# Designing a nanobody against a putative anti-sigma factor antagonist from Brachyspira

The target, a putative anti-sigma factor antagonist from Brachyspira (possibly one domain of it): MAIEFNDAYISIVPEANLCSSEEIYRFANESEEAASIRMPIVILDLKNTKEINSAGIAKILKLYKNLQALKIKLYMMNLNADVEPILKNLLLTYLITKIESVKDLDL

The starting nanobody, numbered sequentially along its chain: EVQLVESGGGLVQPGRSLTLSCAASGSTSGFLAMGWYRQAPGKQRELVAAILSDHLTYADSVKGRFTISRDNAKNSIYLQMNSLRPEDTALYYCARHPESDTTRTYWGQGTQVTVSS

Structure prediction before any mutation:
Amino acid sequence: MAIEFNDAYISIVPEANLCSSEEIYRFANESEEAASIRMPIVILDLKNTKEINSAGIAKILKLYKNLQALKIKLYMMNLNADVEPILKNLLLTYLITKIESVKDLDL
Amino acid sequence: EVQLVESGGGLVQPGRSLTLSCAASGSTSGFLAMGWYRQAPGKQRELVAAILSDHLTYADSVKGRFTISRDNAKNSIYLQMNSLRPEDTALYYCARHPESDTTRTYWGQGTQVTVSS
Repeated sequence: MAIEFNDAYISIVPEANLCSSEEIYRFANESEEAASIRMPIVILDLKNTKEINSAGIAKILKLYKNLQALKIKLYMMNLNADVEPILKNLLLTYLITKIESVKDLDL
Repeated sequence: EVQLVESGGGLVQPGRSLTLSCAASGSTSGFLAMGWYRQAPGKQRELVAAILSDHLTYADSVKGRFTISRDNAKNSIYLQMNSLRPEDTALYYCARHPESDTTRTYWGQGTQVTVSS
């Protein structure tokens, strides 16, 4: 699990799936750390995530709710072909804006 | 297993209001999301409004006109539709998305809304 930082945004880049207890625990901790930095934008980059279960989705939703309370905008990108339909079915793609590139943001 | 029954559809004039109801029976707990979809003839089913956890979301075409709400004691969700337009004409479905199976959606049978002079 990794966090990437710059002056305009912070990226959370999970290095594996969001299925095992260990994977989900690491994601939850990195998400809390990212939120504590209080950057105006957080990007969830799922480029390495090929599988997600309901526990992983619940942690994404918790991240969204925490950031919304802090008035921090959450985007996601690089949704894998196996993951995107799951997130769409659960309406997360309506809740969390998908972007193709950081350049899609008006920074 | 949950069963969903929509009601409240009908024929209304443009500019009028209508309230849709969706009652759930059976296993009514354990849902991550609930919402309303619609399908006009020859078009794909589209999201209208949803409750995801405690967050409300709306399609851009209905923002400011439609309101989704929930009554947990009655195991029901509602769609208040104000300022109806002919383009809102569609078959309206309610749906629930279980927490336990992220690929599963439960659908009602649909209720027809027709907005016409």

All structures and outcomes here come from a prediction model, and none has been tested by experiment.

1. What happens when the binder's CDR2 loop takes S53Q and H55I? The mutant far outperforms the starting design in silico and becomes the best design so far. The binder's Ser53 hydrogen-bonds to target Lys65, whereas Gln53 lies against target Ala58 and Leu61. Like the histidine it replaces, Ile55 touches target Tyr64 and Leu95, and it adds Leu61 and Lys65. Broader packing on this largely nonpolar helical surface may outweigh the lost hydrogen bond, though neither substitution can be credited alone.

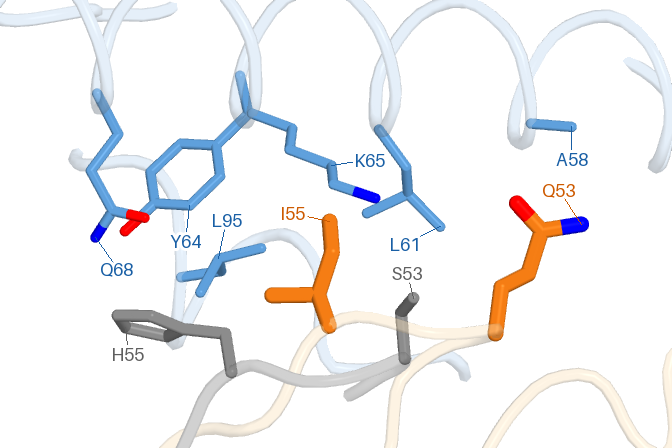
S53Q and H55I near target Ala58, Leu61, Tyr64, Lys65 and Leu95, with old side chains gray, new ones orange and target residues blue. Dashes in these pictures mark polar contacts in a single prediction; the text follows the consensus of the predictions, so the two can differ.

2. With those two in place, how does the binder take A33V in CDR1 and A50L in CDR2? The pair is predicted to be very harmful and is dropped. The binder's Ala33 only grazes target Leu90 and Leu91, and its Ala50 grazes Leu91. The mutant cannot be placed reliably on the target, so there are no new contacts to interpret. Two larger side chains may crowd the same leucine, but that is a guess.

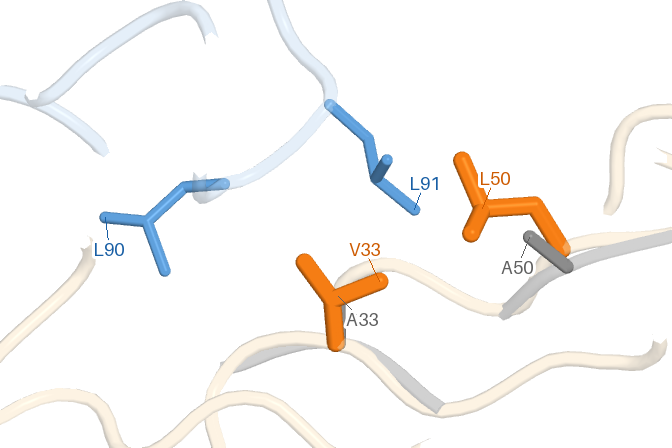
A33V and A50L laid onto the earlier design's pose, beside target Leu90 and Leu91.

3. What about Q53G together with T102I in CDR3? The predicted result is about the same, so neither is kept. Gly53 gives up the glutamine's contacts with target Ala58 and Leu61. Ile102 retains the threonine's packing against target Ile86 and Leu90 and its backbone hydrogen bond to Asn89, while also reaching target Asn53 and Ser54. A loss and a gain may cancel, or both may be small.

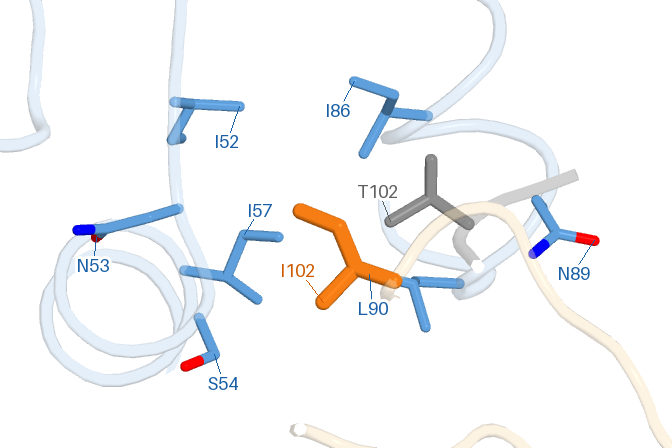
T102I among target Asn53, Ser54, Ile86, Asn89 and Leu90.

4. How does T102I fare when paired with A33L? This mutant outperforms the best design so far in silico, and both substitutions are carried forward. Leu33 rests against target Leu90 and Leu91, which alanine hardly reaches. Ile102 again adds target Asn53 and Ser54, but loses the backbone hydrogen bond to Asn89. Also lost are the hydrogen bond from binder Thr105 to target Asn89 and the contacts of binder Leu52 and Ile55 with target Leu91 and Leu61, respectively. The new packing appears to more than repay these losses.

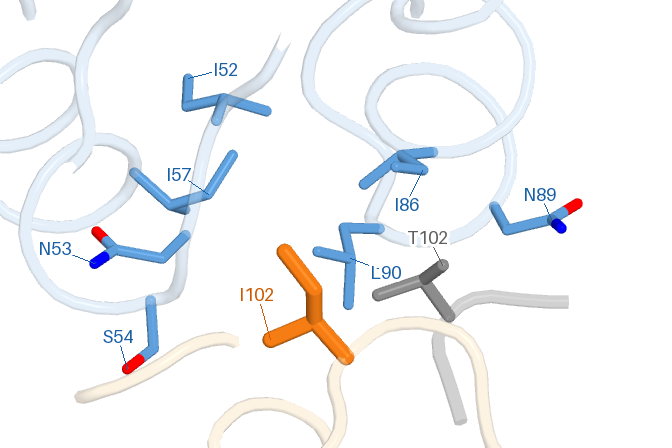
T102I with target Asn53, Ser54, Ile57, Ile86, Asn89 and Leu90.

5. What do L32V and T57R do? Together they are predicted to be harmful, and they are set aside. The binder's Leu32 spans target Ile57 and Leu90, but the shorter valine reaches only Leu90. Arg57 keeps the threonine's contact with target Tyr94 and adds Leu95, while binder Leu52 gains target Leu92. The cost could come from valine's shorter reach or from bringing a charge close to nonpolar side chains.

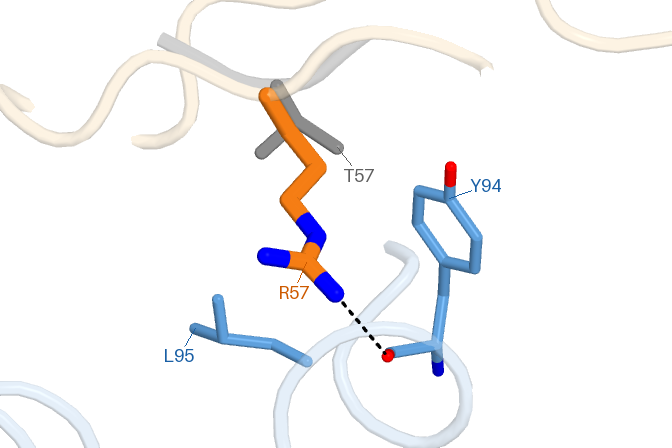
T57R beside target Tyr94 and Leu95.

6. What follows from A50F combined with I102T? The mutant underperforms in silico, leaving the best design so far unchanged. Where alanine only brushes target Leu91, Phe50 presses against both Leu91 and Tyr94, and binder Leu52 picks up target Leu92. Thr102 recovers the backbone hydrogen bond to target Asn89 but lets go of Asn53 and Ser54. That lost packing may matter, or the ring may be too bulky for its site.

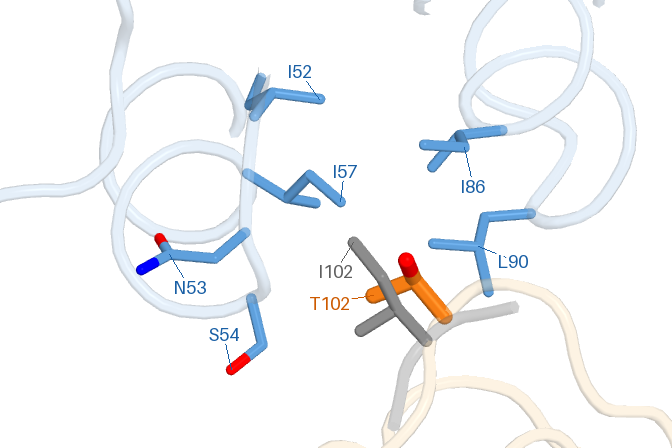
I102T near target Asn53, Ser54, Ile86 and Leu90.

7. Does D54E, which lengthens an acidic side chain, make a difference? It is predicted to be harmless but no real help, so the binder keeps Asp54. Both residues form a salt bridge with target Lys65. The long, flexible lysine can probably meet a carboxylate at either distance.

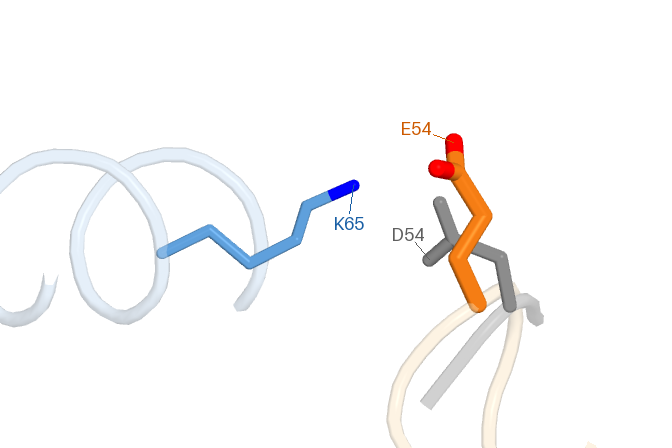
D54E beside target Lys65.

8. How does CDR3 respond to E99L and I102T? This combination underperforms in silico and is not kept. Binder position 99 hydrogen-bonds to target Ser54 through its backbone, so that bond survives the change of side chain. Thr102 touches target Ser54, Ile57 and Leu90, losing the isoleucine's contacts with Asn53 and Ile86. Taken with mutant 6, this suggests that isoleucine suits the site better than threonine, although I102T has a partner in both cases.

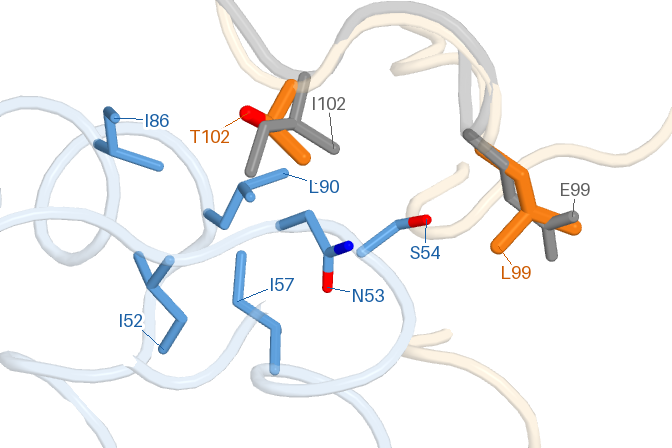
E99L and I102T near target Asn53, Ser54, Ile57, Ile86 and Leu90.

9. What if the binder takes T57F and I102Q? The prediction is that the pair is harmful, and it is discarded. Phe57 extends the threonine's contact with target Tyr94 to Leu91 and Leu95. Gln102 stays on target Ile86 and Leu90 but trades Asn53 and Ser54 for Ile57. A polar amide among nonpolar residues could be costly, as could fitting in the ring; the contacts do not settle which.

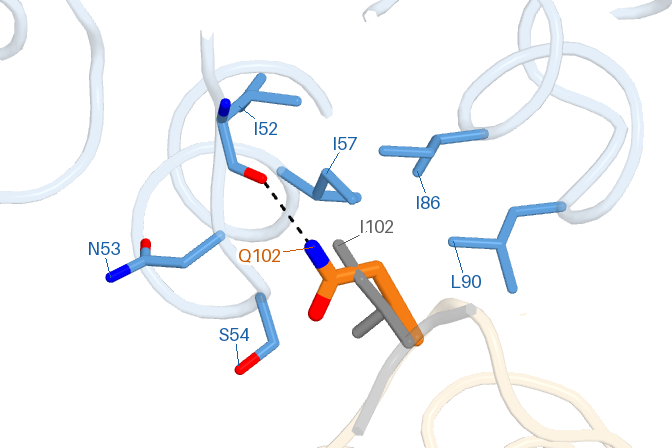
I102Q among target Asn53, Ser54, Ile57, Ile86 and Leu90.

10. How do L52F and I55L, each exchanging one nonpolar residue for another, turn out? The mutant underperforms by a wide margin in silico and is dropped. The binder's Phe52 adds target Leu90 and Leu92 to the existing contact with Leu61, while Leu55 holds target Tyr64 and Lys65 but loses Leu95. Shape may be the problem, since a rigid ring can touch more neighbours while disturbing the fit around it.

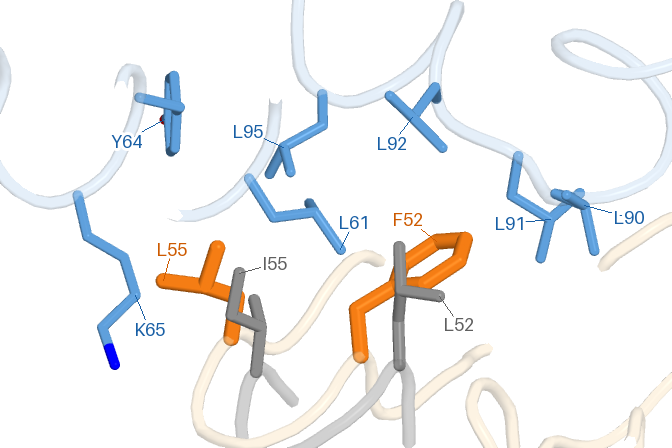
L52F and I55L with target Leu61, Tyr64, Lys65, Leu90, Leu92 and Leu95.

11. What does L32Y do on its own? It is predicted to be very harmful, so the binder's Leu32 stays. Tyrosine keeps the contacts with target Ile57 and Leu90, adds Leu61 and hydrogen-bonds to the backbone of Leu90. Meanwhile, binder Glu99 loses its backbone hydrogen bond to target Ser54. One reading is that the large ring makes room for itself at the expense of CDR3.

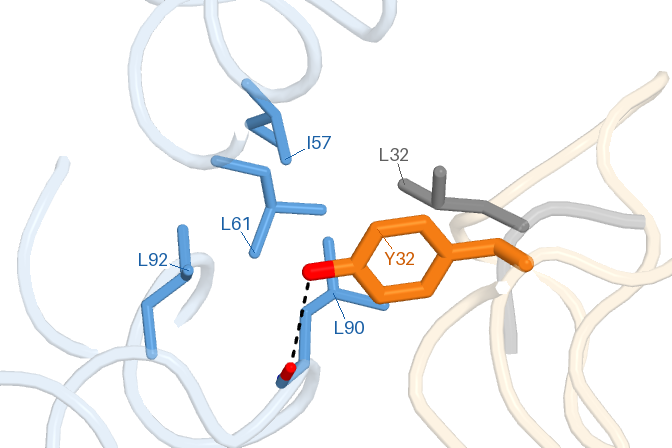
L32Y near target Ile57, Leu61, Leu90 and Leu92.

12. How much does Y58D, from an aromatic ring to a small acid, change things? In silico it performs about the same, and it is not adopted. Binder position 58 hydrogen-bonds to target Tyr94 through its backbone, which either residue can supply, and this probably explains the tolerance. Binder Thr57 loses its contact with that tyrosine at no evident cost.

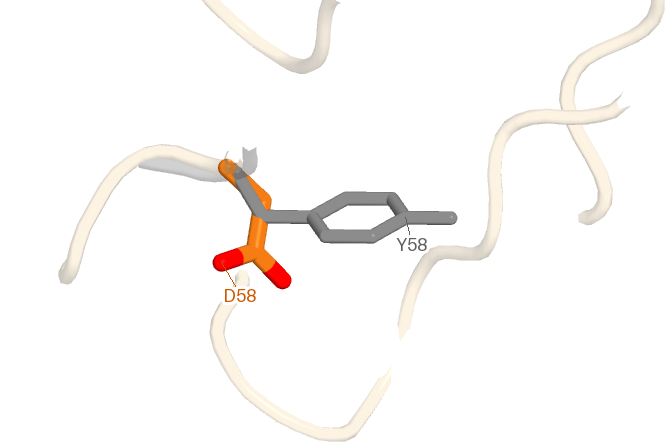
Y58D, with no target residue close enough to be drawn.

13. What is the effect of L52N? The mutant underperforms the best design so far in silico, and leucine is retained. The binder's Asn52 still touches target Leu61 and adds a hydrogen bond to the backbone of Leu90, while binder Ile55 regains target Leu61. Burying an amide among leucines means stripping away its water, a price the new bond probably fails to cover.

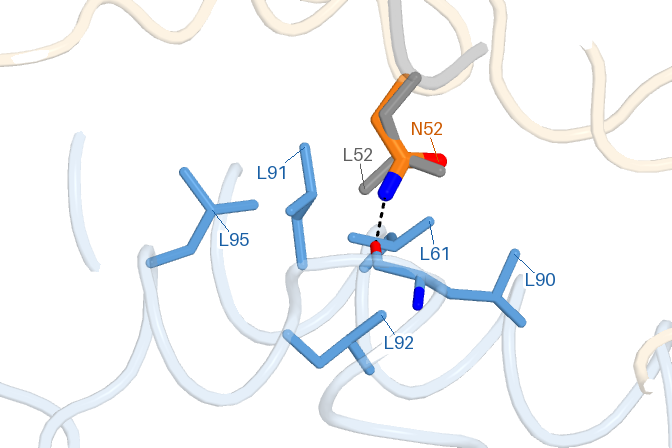
L52N among target Leu61, Leu90, Leu91, Leu92 and Leu95.

14. And what of H97I in CDR3? It is predicted to be helpful and joins the best design so far. Histidine and isoleucine both lie against target Asn89 and Leu90, so the contacts alone do not explain the gain. Plausibly, an aliphatic side chain is a better neighbour for that leucine and is easier to bury than a polar ring.

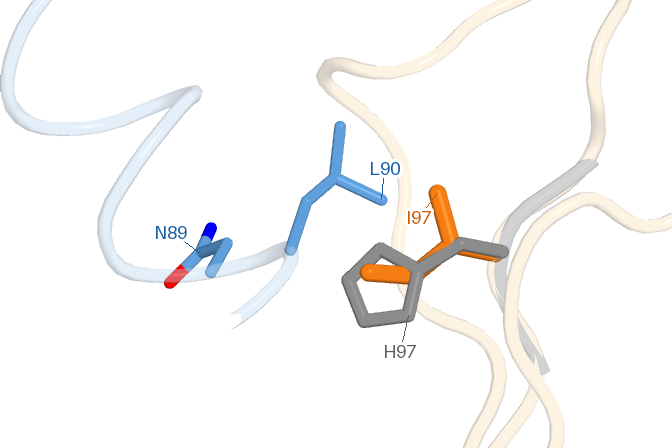
H97I beside target Asn89 and Leu90.

15. Where do L33T and Q53G lead? This mutant underperforms heavily in silico and is set aside. Thr33 only skims target Leu90 and Leu91, against which leucine packs. Gly53 loses target Ala58 and scarcely reaches Leu61, although binder Leu52 gains target Leu91. Because Q53G is tolerated in mutant 3, suspicion falls more on the loss of binder Leu33, but neither substitution is tested alone.

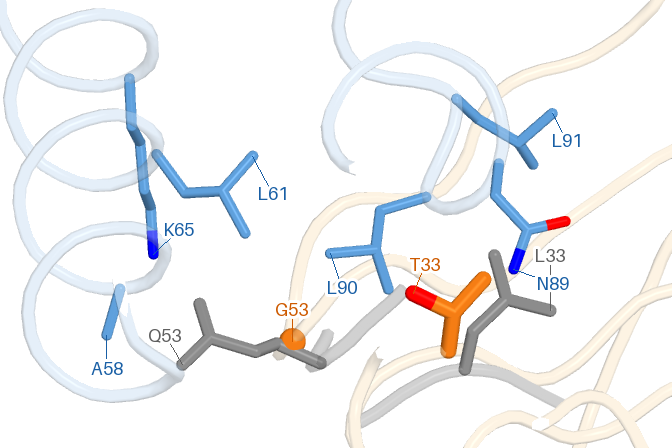
L33T and Q53G near target Ala58, Leu61, Leu90 and Leu91.

16. What does Q53V bring by itself? It is predicted to be harmless, with no clear gain, so Gln53 remains. Valine keeps the contact with target Leu61 and loses Ala58, while binder Asp54 now also packs against target Lys65. The glutamine's amide therefore seems dispensable.

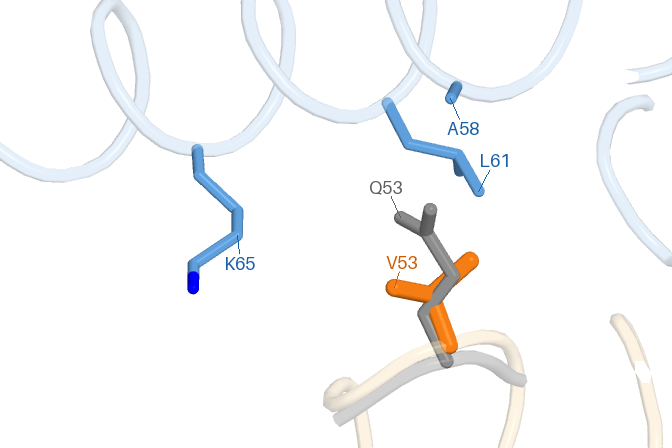
Q53V with target Ala58, Leu61 and Lys65.

17. How do Q53I and I55V work together? They come out roughly level with the best design so far in silico and are not kept. Ile53 covers target Ala58 and Leu61 as glutamine does. Val55 keeps target Lys65 and exchanges Tyr64 and Leu95 for Leu61. Binder Leu32 and Leu52 gain target Ser54 and Leu92, respectively, while binder Glu99 loses its backbone hydrogen bond to Ser54. This surface seems to accept more than one arrangement of branched side chains.

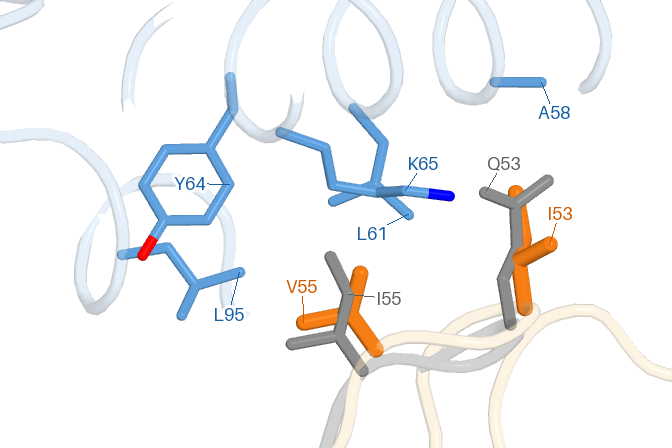
Q53I and I55V near target Ala58, Leu61, Tyr64, Lys65 and Leu95.

18. What happens when I102Q comes with L52I? The pair is predicted to be neutral and is not carried forward. The binder's Ile52 reaches target Leu91 and Leu95 as well as Leu61. Gln102 again trades target Asn53 and Ser54 for Ile57, now with a backbone hydrogen bond to Asn89. Binder Glu99 packs against target Ser54 instead of hydrogen-bonding to it, and binder Thr57 leaves target Tyr94. Either L52I offsets a cost of glutamine, or glutamine costs little here.

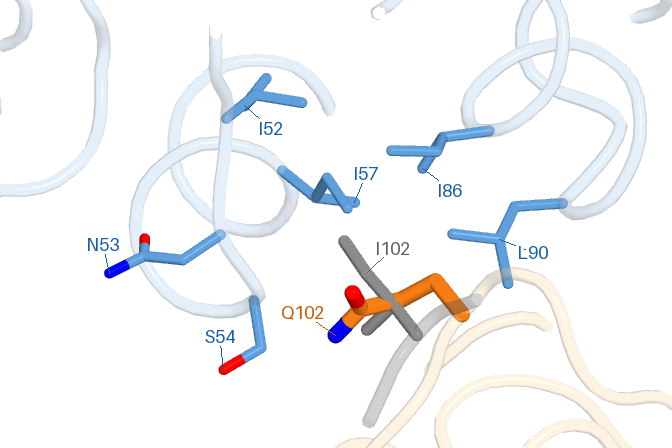
I102Q beside target Asn53, Ser54, Ile57, Ile86 and Leu90.

19. How does the binder fare with the aromatic substitutions I55Y and I97W? They are predicted to be very harmful, and both isoleucines stay. Tyr55 keeps target Tyr64 and Lys65 and hydrogen-bonds to the lysine's backbone, but loses Leu95. Trp97 keeps target Leu90 and loses Asn89, while binder Leu52 gains target Leu92. One or both rings may be too large to settle where isoleucine fits.

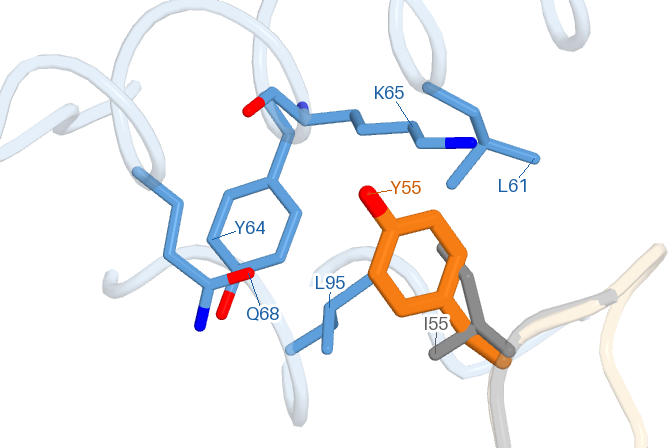
I55Y near target Leu61, Tyr64, Lys65, Gln68 and Leu95.

The best design overall is mutant 14, which carries A33L, S53Q, H55I, H97I and T102I. It far outperforms the starting nanobody in silico, and its interface is predicted with confidence.

Its sequence: EVQLVESGGGLVQPGRSLTLSCAASGSTSGFLLMGWYRQAPGKQRELVAAILQDILTYADSVKGRFTISRDNAKNSIYLQMNSLRPEDTALYYCARIPESDITRTYWGQGTQVTVSS

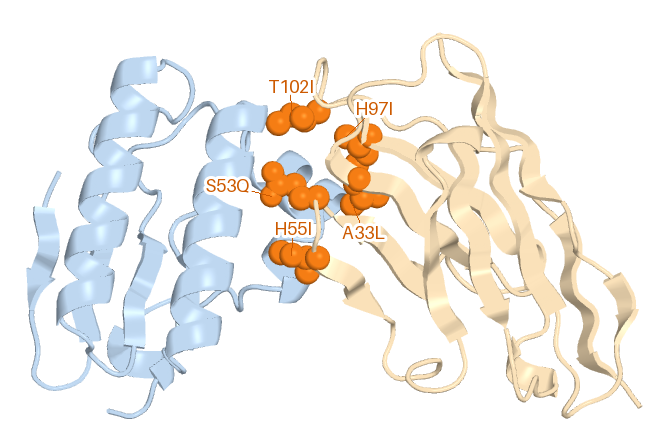
The whole final complex, with the target pale blue, the binder pale orange and the side chains that differ from the start as orange spheres.

What does this target want from a binder? The predictions favor medium-sized aliphatic side chains against its leucine-rich, mostly helical surface. Target Leu90 is the hub, surrounded by binder Leu32, Leu33, Ile97 and Ile102. Nearby, binder Leu52 covers target Leu61, binder Ile55 meets target Tyr64, Lys65 and Leu95, and the framework's Leu47, never varied, lies against target Leu91 and Tyr94. Single substitutions support the choices at binder positions 32, 52 and 97, while those at 33, 55 and 102 rest on paired changes.

Around this core, the favored design has an acid at position 54, where aspartate or glutamate can pair with target Lys65, and backbone hydrogen bonds from positions 58 and 99 to target Tyr94 and Ser54. Binder positions 53 and 58 tolerate quite different side chains.

The predictions disfavor tyrosine at binder position 32 and asparagine at 52, even though each adds a hydrogen bond. Paired changes also argue, less directly, against shortening Leu32 or Leu33, returning to threonine at 102, or introducing large aromatic rings at 50, 52, 55, 57 or 97. On this surface, nonpolar side chains of a fitting size appear to count for more than extra contacts.